# Refining a helical minibinder against a YlbF family regulator

The starting design is a 63-residue minibinder that lays two helices against a largely helical surface of its target, a YlbF family regulator from Eubacteriales.

Target sequence: MMDEGKLSIPFFPDTEDIRQGTKKLTDMICHTEDYKCYQKDLTVLKEQEELYRKFKEFRGKSLYLQLEKGQEQYFEKIESLHSEYKDVLTEPVVVDFLSAEQRMCKLMRLVYDGIAENIKLDLSYMDEL

Starting binder: SKEELRELYDQVQERKKRSHEIIDKLEKEGKISKEEARIKKSHVDNESDTASFIIKRLLAFLN

Structure prediction before any mutation:
């Protein structure tokens, strides 16, 4: 029977090895310069309370526009939003954070894509929808 | 639903592509500077890539 360190997961002999491999991978990610810069820049941004509040407001509106279904005027809408928040978006602390965030997104995409490339699941049944 | 999320993912990619084309056209026509075009593309890329990442996570969650 699995001990308490294995979180009462069903008895599969390889689950602890998978957990340790996951810890190694995440430790490698957390030691990258990209991750360190992201955390540092996020901390600096959060210290500017009013700026961070306005930044979050902008990000929520931007995400909403991204997820809103198809309009020909998308570029005009997002450019108008950028103009409204120009003072926030030109702050060096925000510029630095957005750059760091972009690098982290690319890193995480590389990780997820690598997993999918090496562990293929048959999803062809989705064509039946 | 999964189909809706795939549709949104495709929309994000198409909007990213179209936005780059519009920005390139504005720069070529002299309506924005090279630096302004770079900044606009940076915003497009950041927002599009972040949205794509979120959608990809949601699709993986729906087993």
């Amino acid at each position: 029977m699995m001990d308490e360190g294995k979180l009462s997961i069903p008895f599969f002999p390889d689950t602890e090895d998978i957990r340790q491999g996951t810890k190694k991978l995440t430790d490698m990610i957390c030691h990258t310069e990209d991750y360190k810069c992201y955390q540092k820049d996020l901390t600096v941004l959060k210290e500017q309370e009013e700026l961070y509040r306005k930044f979050k407001e902008f990000r929520g509106k931007s995400l909403y526009l991204q997820l809103e279904k198809g309009q020909e005027q998308y570029f005009e809408k997002i450019e108008s939003l950028h103009s409204e928040y120009k003072d926030v978006l030109t702050e060096p602390v925000v510029v630095d954070f957005l750059s760091a965030e972009q690098r982290m997104c690319k890193l995480m995409r590389l990780v997820y894509d690598g997993i999918a490339e090496n562990i293929k699941l048959d999803l062809s049944y989705m064509d039946e929808l | 639903s999964k189909e809706e999320l795939r549709e949104l993912y495709d929309q994000v990619q198409e909007r990213k592509k179209r936005s780059h084309e519009i920005i390139d056209k504005l720069e070529k026509e002299g309506k924005i500077s090279k630096e302004e075009a770079r900044i606009k593309k940076s915003h497009v890329d950041n927002e599009s890539d972040t949205a794509s990442f979120i959608i990809k996570r949601l699709l993986a969650f729906l087993n």

The structures here are predictions, and each verdict on binding is calculated from them, with nothing measured.

On the binder's first helix, Q11 and R15 hydrogen-bond to the target backbone around Q66 and E68, while S19, I22 and I23 gather around target F75. The second helix runs past target H82, Q102 and Y112, with salt bridges from binder K40 to target E79 and from binder K56 to target D113. Every replacement is made in the binder, and each step begins from the running best, initially this design.

## Step 1: I22S, E47K

I22 rests against target F75, and E47 hydrogen-bonds to target H82. The predicted effect of replacing both is strongly negative, and the variant cannot be placed reliably. Lost hydrophobic cover, the reversed charge or both may be responsible. The starting design stays.

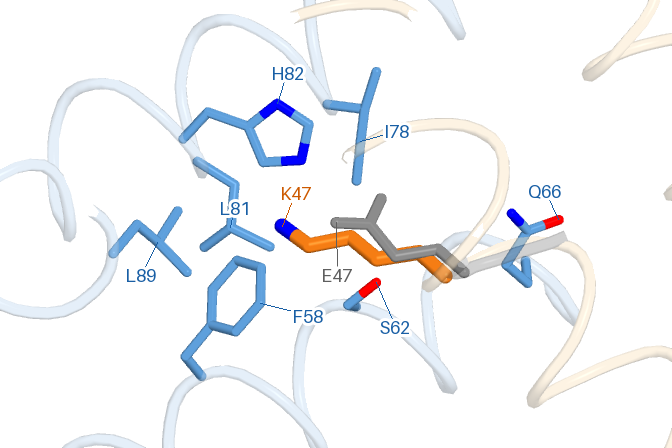
E47K, overlaid on the earlier pose near target F58, I78 and H82, with the old side chain gray, the new one orange and target residues blue. Throughout, dashed lines are the polar contacts of just the one model drawn; the text goes by what most predictions agree on, which may be fewer bonds.

## Step 2: Q11R, N46E, T50I

Q11 bonds to the backbone of target Q66, E68 and G70, and N46 to that of target L98. T50 only grazes target R59, E101 and C105. Here the predicted effect is negative, so nothing is kept. No dependable pose emerges, perhaps because longer, charged side chains fit those backbone bonds poorly.

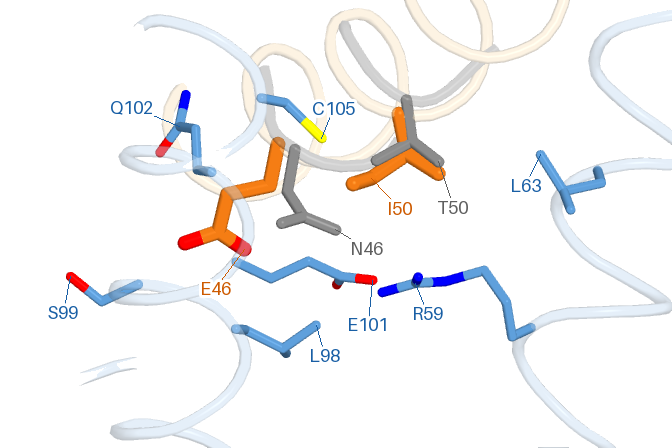
N46E and T50I near target R59, L98, E101 and Q102.

## Step 3: E7Q, R15L

E7 forms a salt bridge with target K69. R15 lies against target Y74 and bonds to the backbone of target L65, Q66 and E68. The pair has a negative predicted effect and is dropped. The binding mode is uncertain, but leucine's inability to form side-chain hydrogen bonds is a plausible cost.

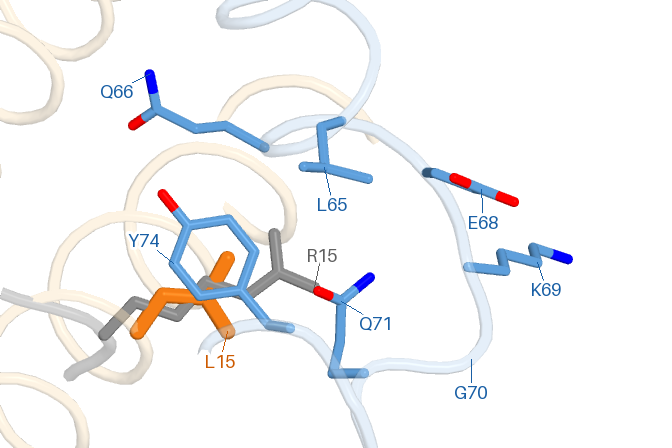
R15L beside target L65, Q66, E68 and Y74.

## Step 4: R6I, L8R

R6 has no lasting partner, while L8 touches target L67. The predicted effect is about neutral, and the starting design remains the running best. R8 adds a bond to the backbone of target L67 but lies against the like-charged target K69, whose salt bridge with binder E7 disappears. Gains and losses may cancel.

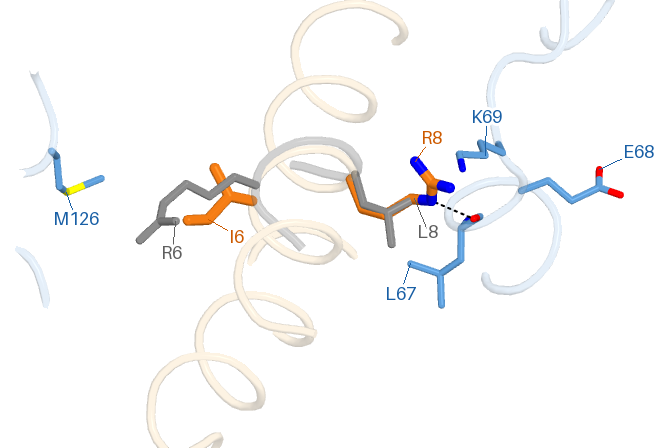
L8R and R6I, shown with target L67, K69 and M126.

## Step 5: R15N, H43L, T50F

R15 holds the target backbone around Q66, H43 leans on target H82, and T50 scarcely reaches the target. Together the replacements have a positive predicted effect, and all enter the running best.

N15 hydrogen-bonds to target Q66, L43 keeps the contact with target H82, and F50 lies against target R59, L63 and E101. Binder E47 gains a salt bridge to target R59, though E7 loses its own and some backbone bonds go. Filling space at position 50 is an attractive explanation, but no replacement is tested alone.

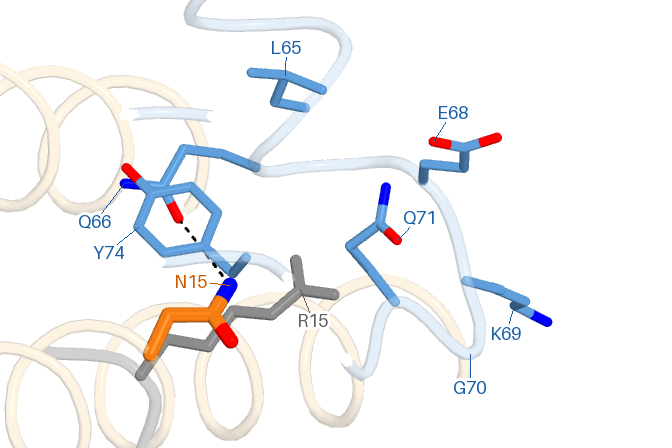
R15N beside target Q66, E68 and Y74.

## Step 6: K40N, E47F

K40 pairs with target E79. E47 now pairs with target R59, bonds to target S62 and touches target F58. The predicted effect is sharply negative, and both replacements are discarded. No trustworthy pose results, plausibly because neither new side chain can form a salt bridge.

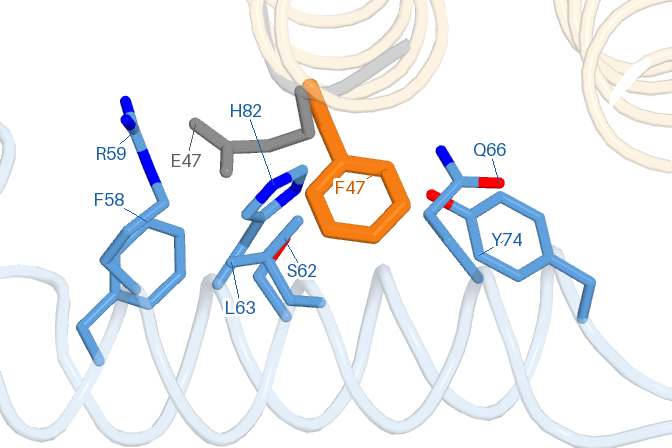
E47F, overlaid on the earlier pose among target F58, R59, S62 and H82.

## Step 7: E47D, D49E

E47 lies among target F58, R59 and S62, and D49 hydrogen-bonds to target Q102. Exchanging the lengths of these acids has a positive predicted effect, and both replacements carry forward.

D47 touches target I78 and bonds to target H82. E49 stretches along target Q102 and K106 to a salt bridge with target R109. Since charge is unchanged, better placement of the carboxylates is the likely benefit.

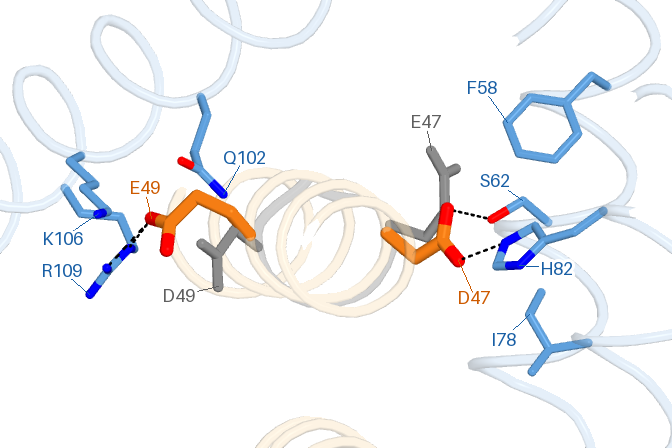
E47D and D49E with target I78, H82, Q102 and R109.

## Step 8: S19M, F50E, R57K

S19 meets target F75, F50 meets target R59 and E101, and R57 meets target Y112. A large negative predicted effect leaves the running best unchanged. With no reliable pose the cause is uncertain, though E50 would trade a broad hydrophobic ring for an acid near target E101.

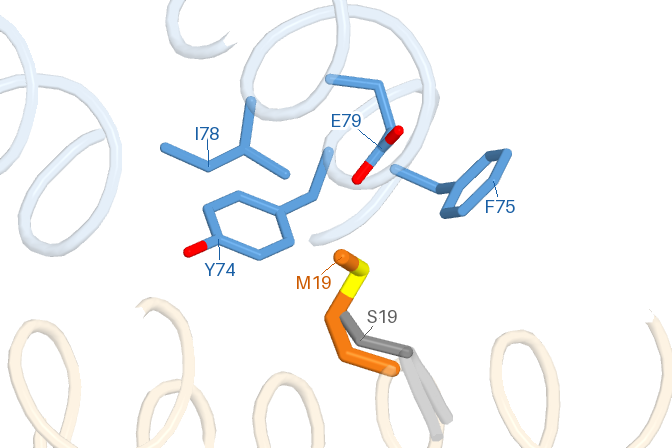
S19M near target Y74, F75 and I78.

## Step 9: S19I, D47Y

S19 sits against target F75, and D47 against target I78 and H82. The predicted effect is strongly negative, so neither replacement survives. The variant finds no convincing placement. Both new side chains are bulkier and may crowd this patch, and tyrosine also removes the charge at 47.

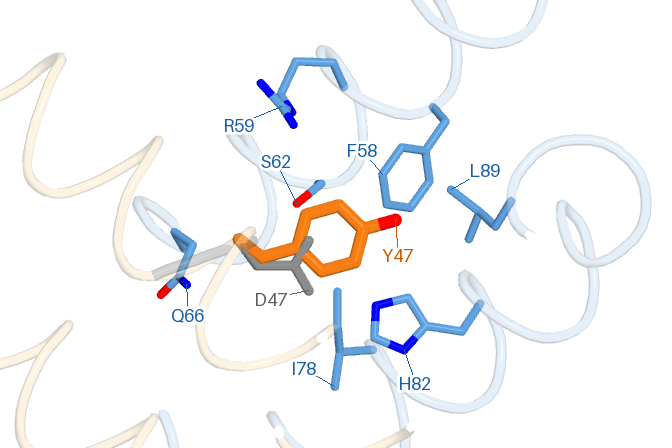
D47Y, overlaid on the earlier pose near target F58, I78 and H82.

## Step 10: L43I, N46D, K56F

L43 touches target H82, and N46 contacts target L98 and Q102. K56 lies along target R109 and pairs with target D113. This set is rejected, its predicted effect being strongly negative.

I43 and D46 still contact target H82 and Q102 respectively. F56 rests on target Y112 without the salt bridge, and binder E49 slips away from target Q102 and K106. The missing charge pair probably contributes.

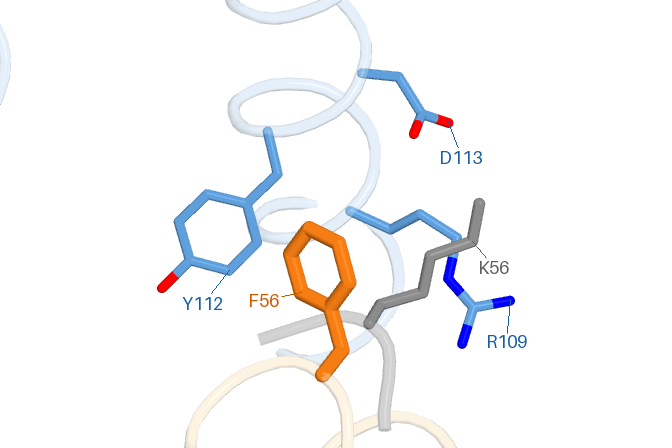
K56F beside target R109, Y112 and D113.

## Step 11: R6K, F53L, A60L

R6 makes no persistent contact, F53 lies on target C105, M108 and Y112, and A60 touches target Y112. The predicted effect is positive, giving a new running best.

K6 remains free. L53 keeps the old partners and adds target R109, while L60 extends to target I115 and A116. The leucines seem to cover this mostly hydrophobic helix face more fully, although their shares cannot be separated.

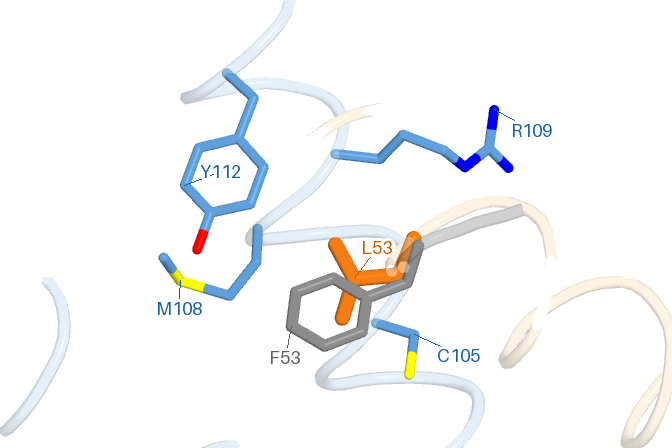
F53L against target C105, M108, R109 and Y112.

## Step 12: E3K, D45S, E49L

E3 has no regular partner, D45 skims target Q102, and E49 forms the salt bridge with target R109. The predicted effect proves heavily negative, and the running best stands.

K3 just brushes target L129, S45 holds nothing, and L49 hardly reaches the glutamate's former neighbors. Binder N46, D47 and K56 also lose contacts, suggesting that the acid at 49 helps seat the helix.

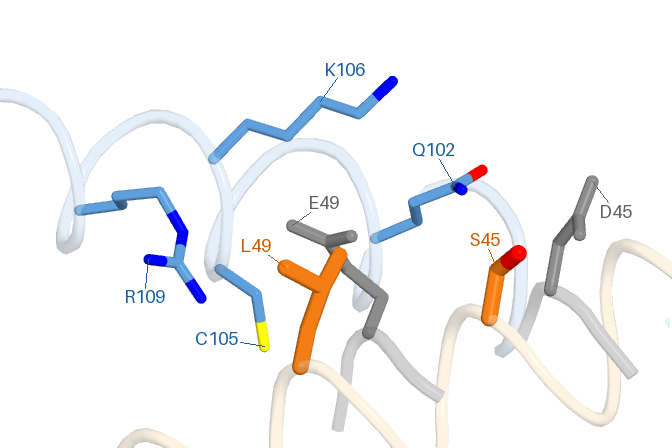
E49L and D45S near target Q102, K106 and R109.

## Step 13: Q11E, F50S, L60V

Q11 bonds to the backbone of target Q66, E68 and G70. F50 rests on target R59, and L60 covers target Y112, I115 and A116. With a strongly negative predicted effect, the trio is set aside.

E11 loses the backbone bonds, probably because a carboxylate cannot donate hydrogen bonds as an amide does. S50 still meets target R59, but V60 retains only target Y112. Both polar and hydrophobic losses may count.

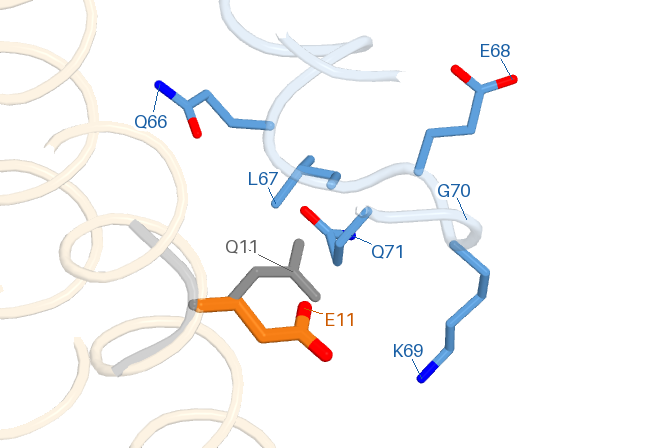
Q11E beside the target segment from Q66 to Q71.

## Step 14: E7N, R18K, L62H

E7, R18 and L62 make only glancing contact with target K69, E72 and L123 respectively. The predicted effect is essentially neutral, and the replacements are not adopted. N7 and H62 have no steady partners, and K18 merely grazes target Q71, consistent with a tolerant rim.

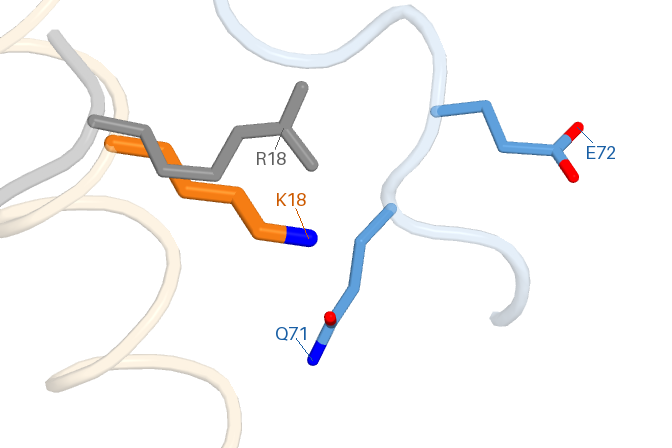
R18K near target Q71 and E72.

## Step 15: L58A, L62A

L58 has no stable contact with the target, and L62, in the terminal loop, brushes target L123. Trimming both has a positive predicted effect, and the alanines join the running best. Contacts at these positions stay much the same, while distant binder R18 gains a bond to the backbone of target E72. The local contacts do not explain the gain.

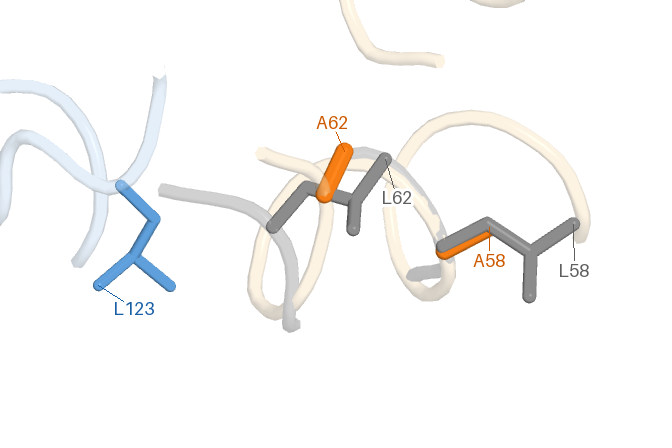
L62A and L58A, shown with target L123.

## Step 16: A51N, K56N, N63S

A51 touches target Q66, and N63 touches target L123. K56 lies along target R109 and Y112 while pairing with target D113. The predicted effect is large and negative, so none is retained.

N51 adds contact with target L63, but S63 loses its partner and N56 gives up the salt bridge. As in step 10, loss of the lysine is a reasonable suspect.

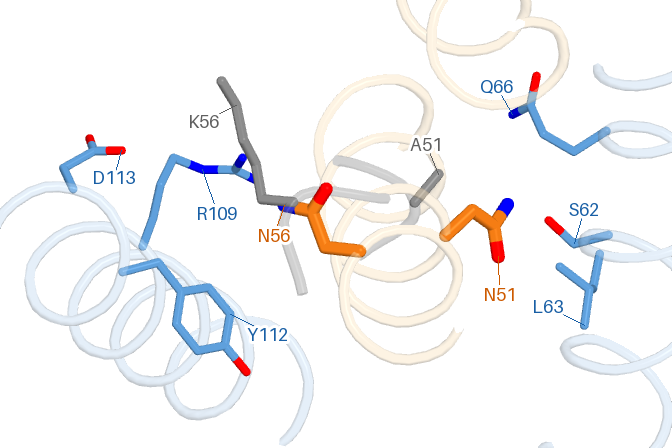
A51N and K56N with target L63, Q66, R109 and D113.

## Step 17: Y9A, D45K, E49P

Y9 hydrogen-bonds to target R109, which also pairs with binder E49, and D45 lies at the edge of target Q102. A strongly negative predicted effect leaves the running best in place. No credible pose is found. Target R109 is deprived of those partners, and proline may also distort the binder's second helix.

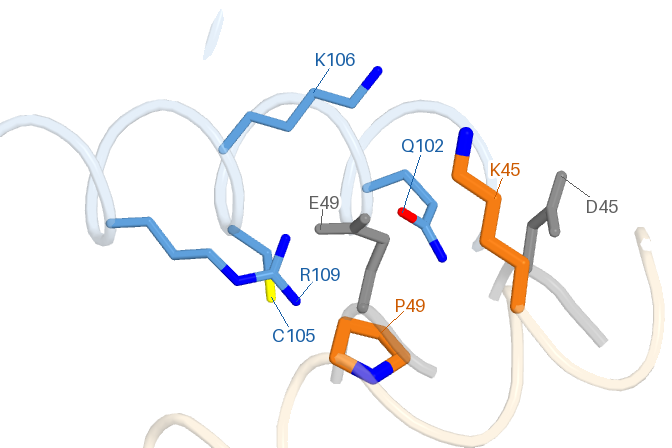
E49P and D45K near target Q102, K106 and R109.

## The final design and what the target favors

The overall best is the design from step 15, predicted to bind far better than the start and modelled with a confident interface. It carries R6K, R15N, H43L, E47D, D49E, T50F, F53L, L58A, A60L and L62A.

Final binder: SKEELKELYDQVQENKKRSHEIIDKLEKEGKISKEEARIKKSLVDNDSEFASLIIKRALLFAN

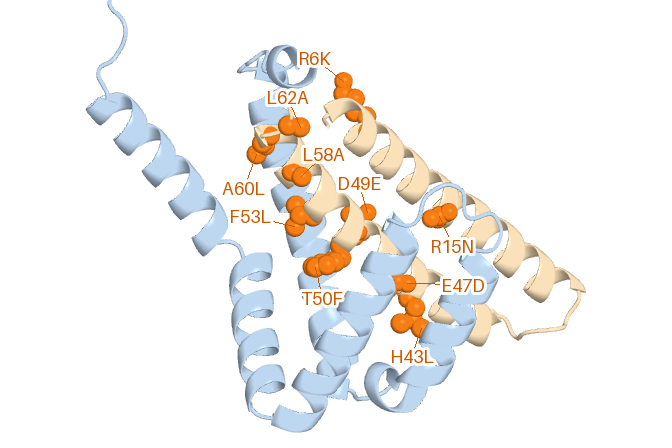
The final complex, with the target pale blue, the binder pale orange and side chains that differ from the start as orange spheres.

Because replacements always come in groups, preferences at single positions are inferences. On the binder's first helix, the predictions favor hydrogen-bonding amides: Q11 for the target backbone at Q66, E68 and G70, and N15 for target Q66. Around target F75 they favor a small residue at binder position 19, with hydrophobic I22 and I23 retained.

On the second helix, they favor well-placed charges: aspartate at 47 for target H82, glutamate at 49 for target R109, and lysines at 40 and 56 for target E79 and D113. Hydrophobic side chains complete the fit, with leucine at 43 against target H82, phenylalanine at 50 against target R59, and leucines at 53 and 60 along the target helix from C105 to A116.

Peripheral binder positions such as 6 and 62 appear tolerant. The predictions disfavor combinations that put a charge at 11, bulk at 19, or an aromatic or basic residue at 47, and those that make 50 small or acidic, remove the acid at 49 or give up the lysine at 56.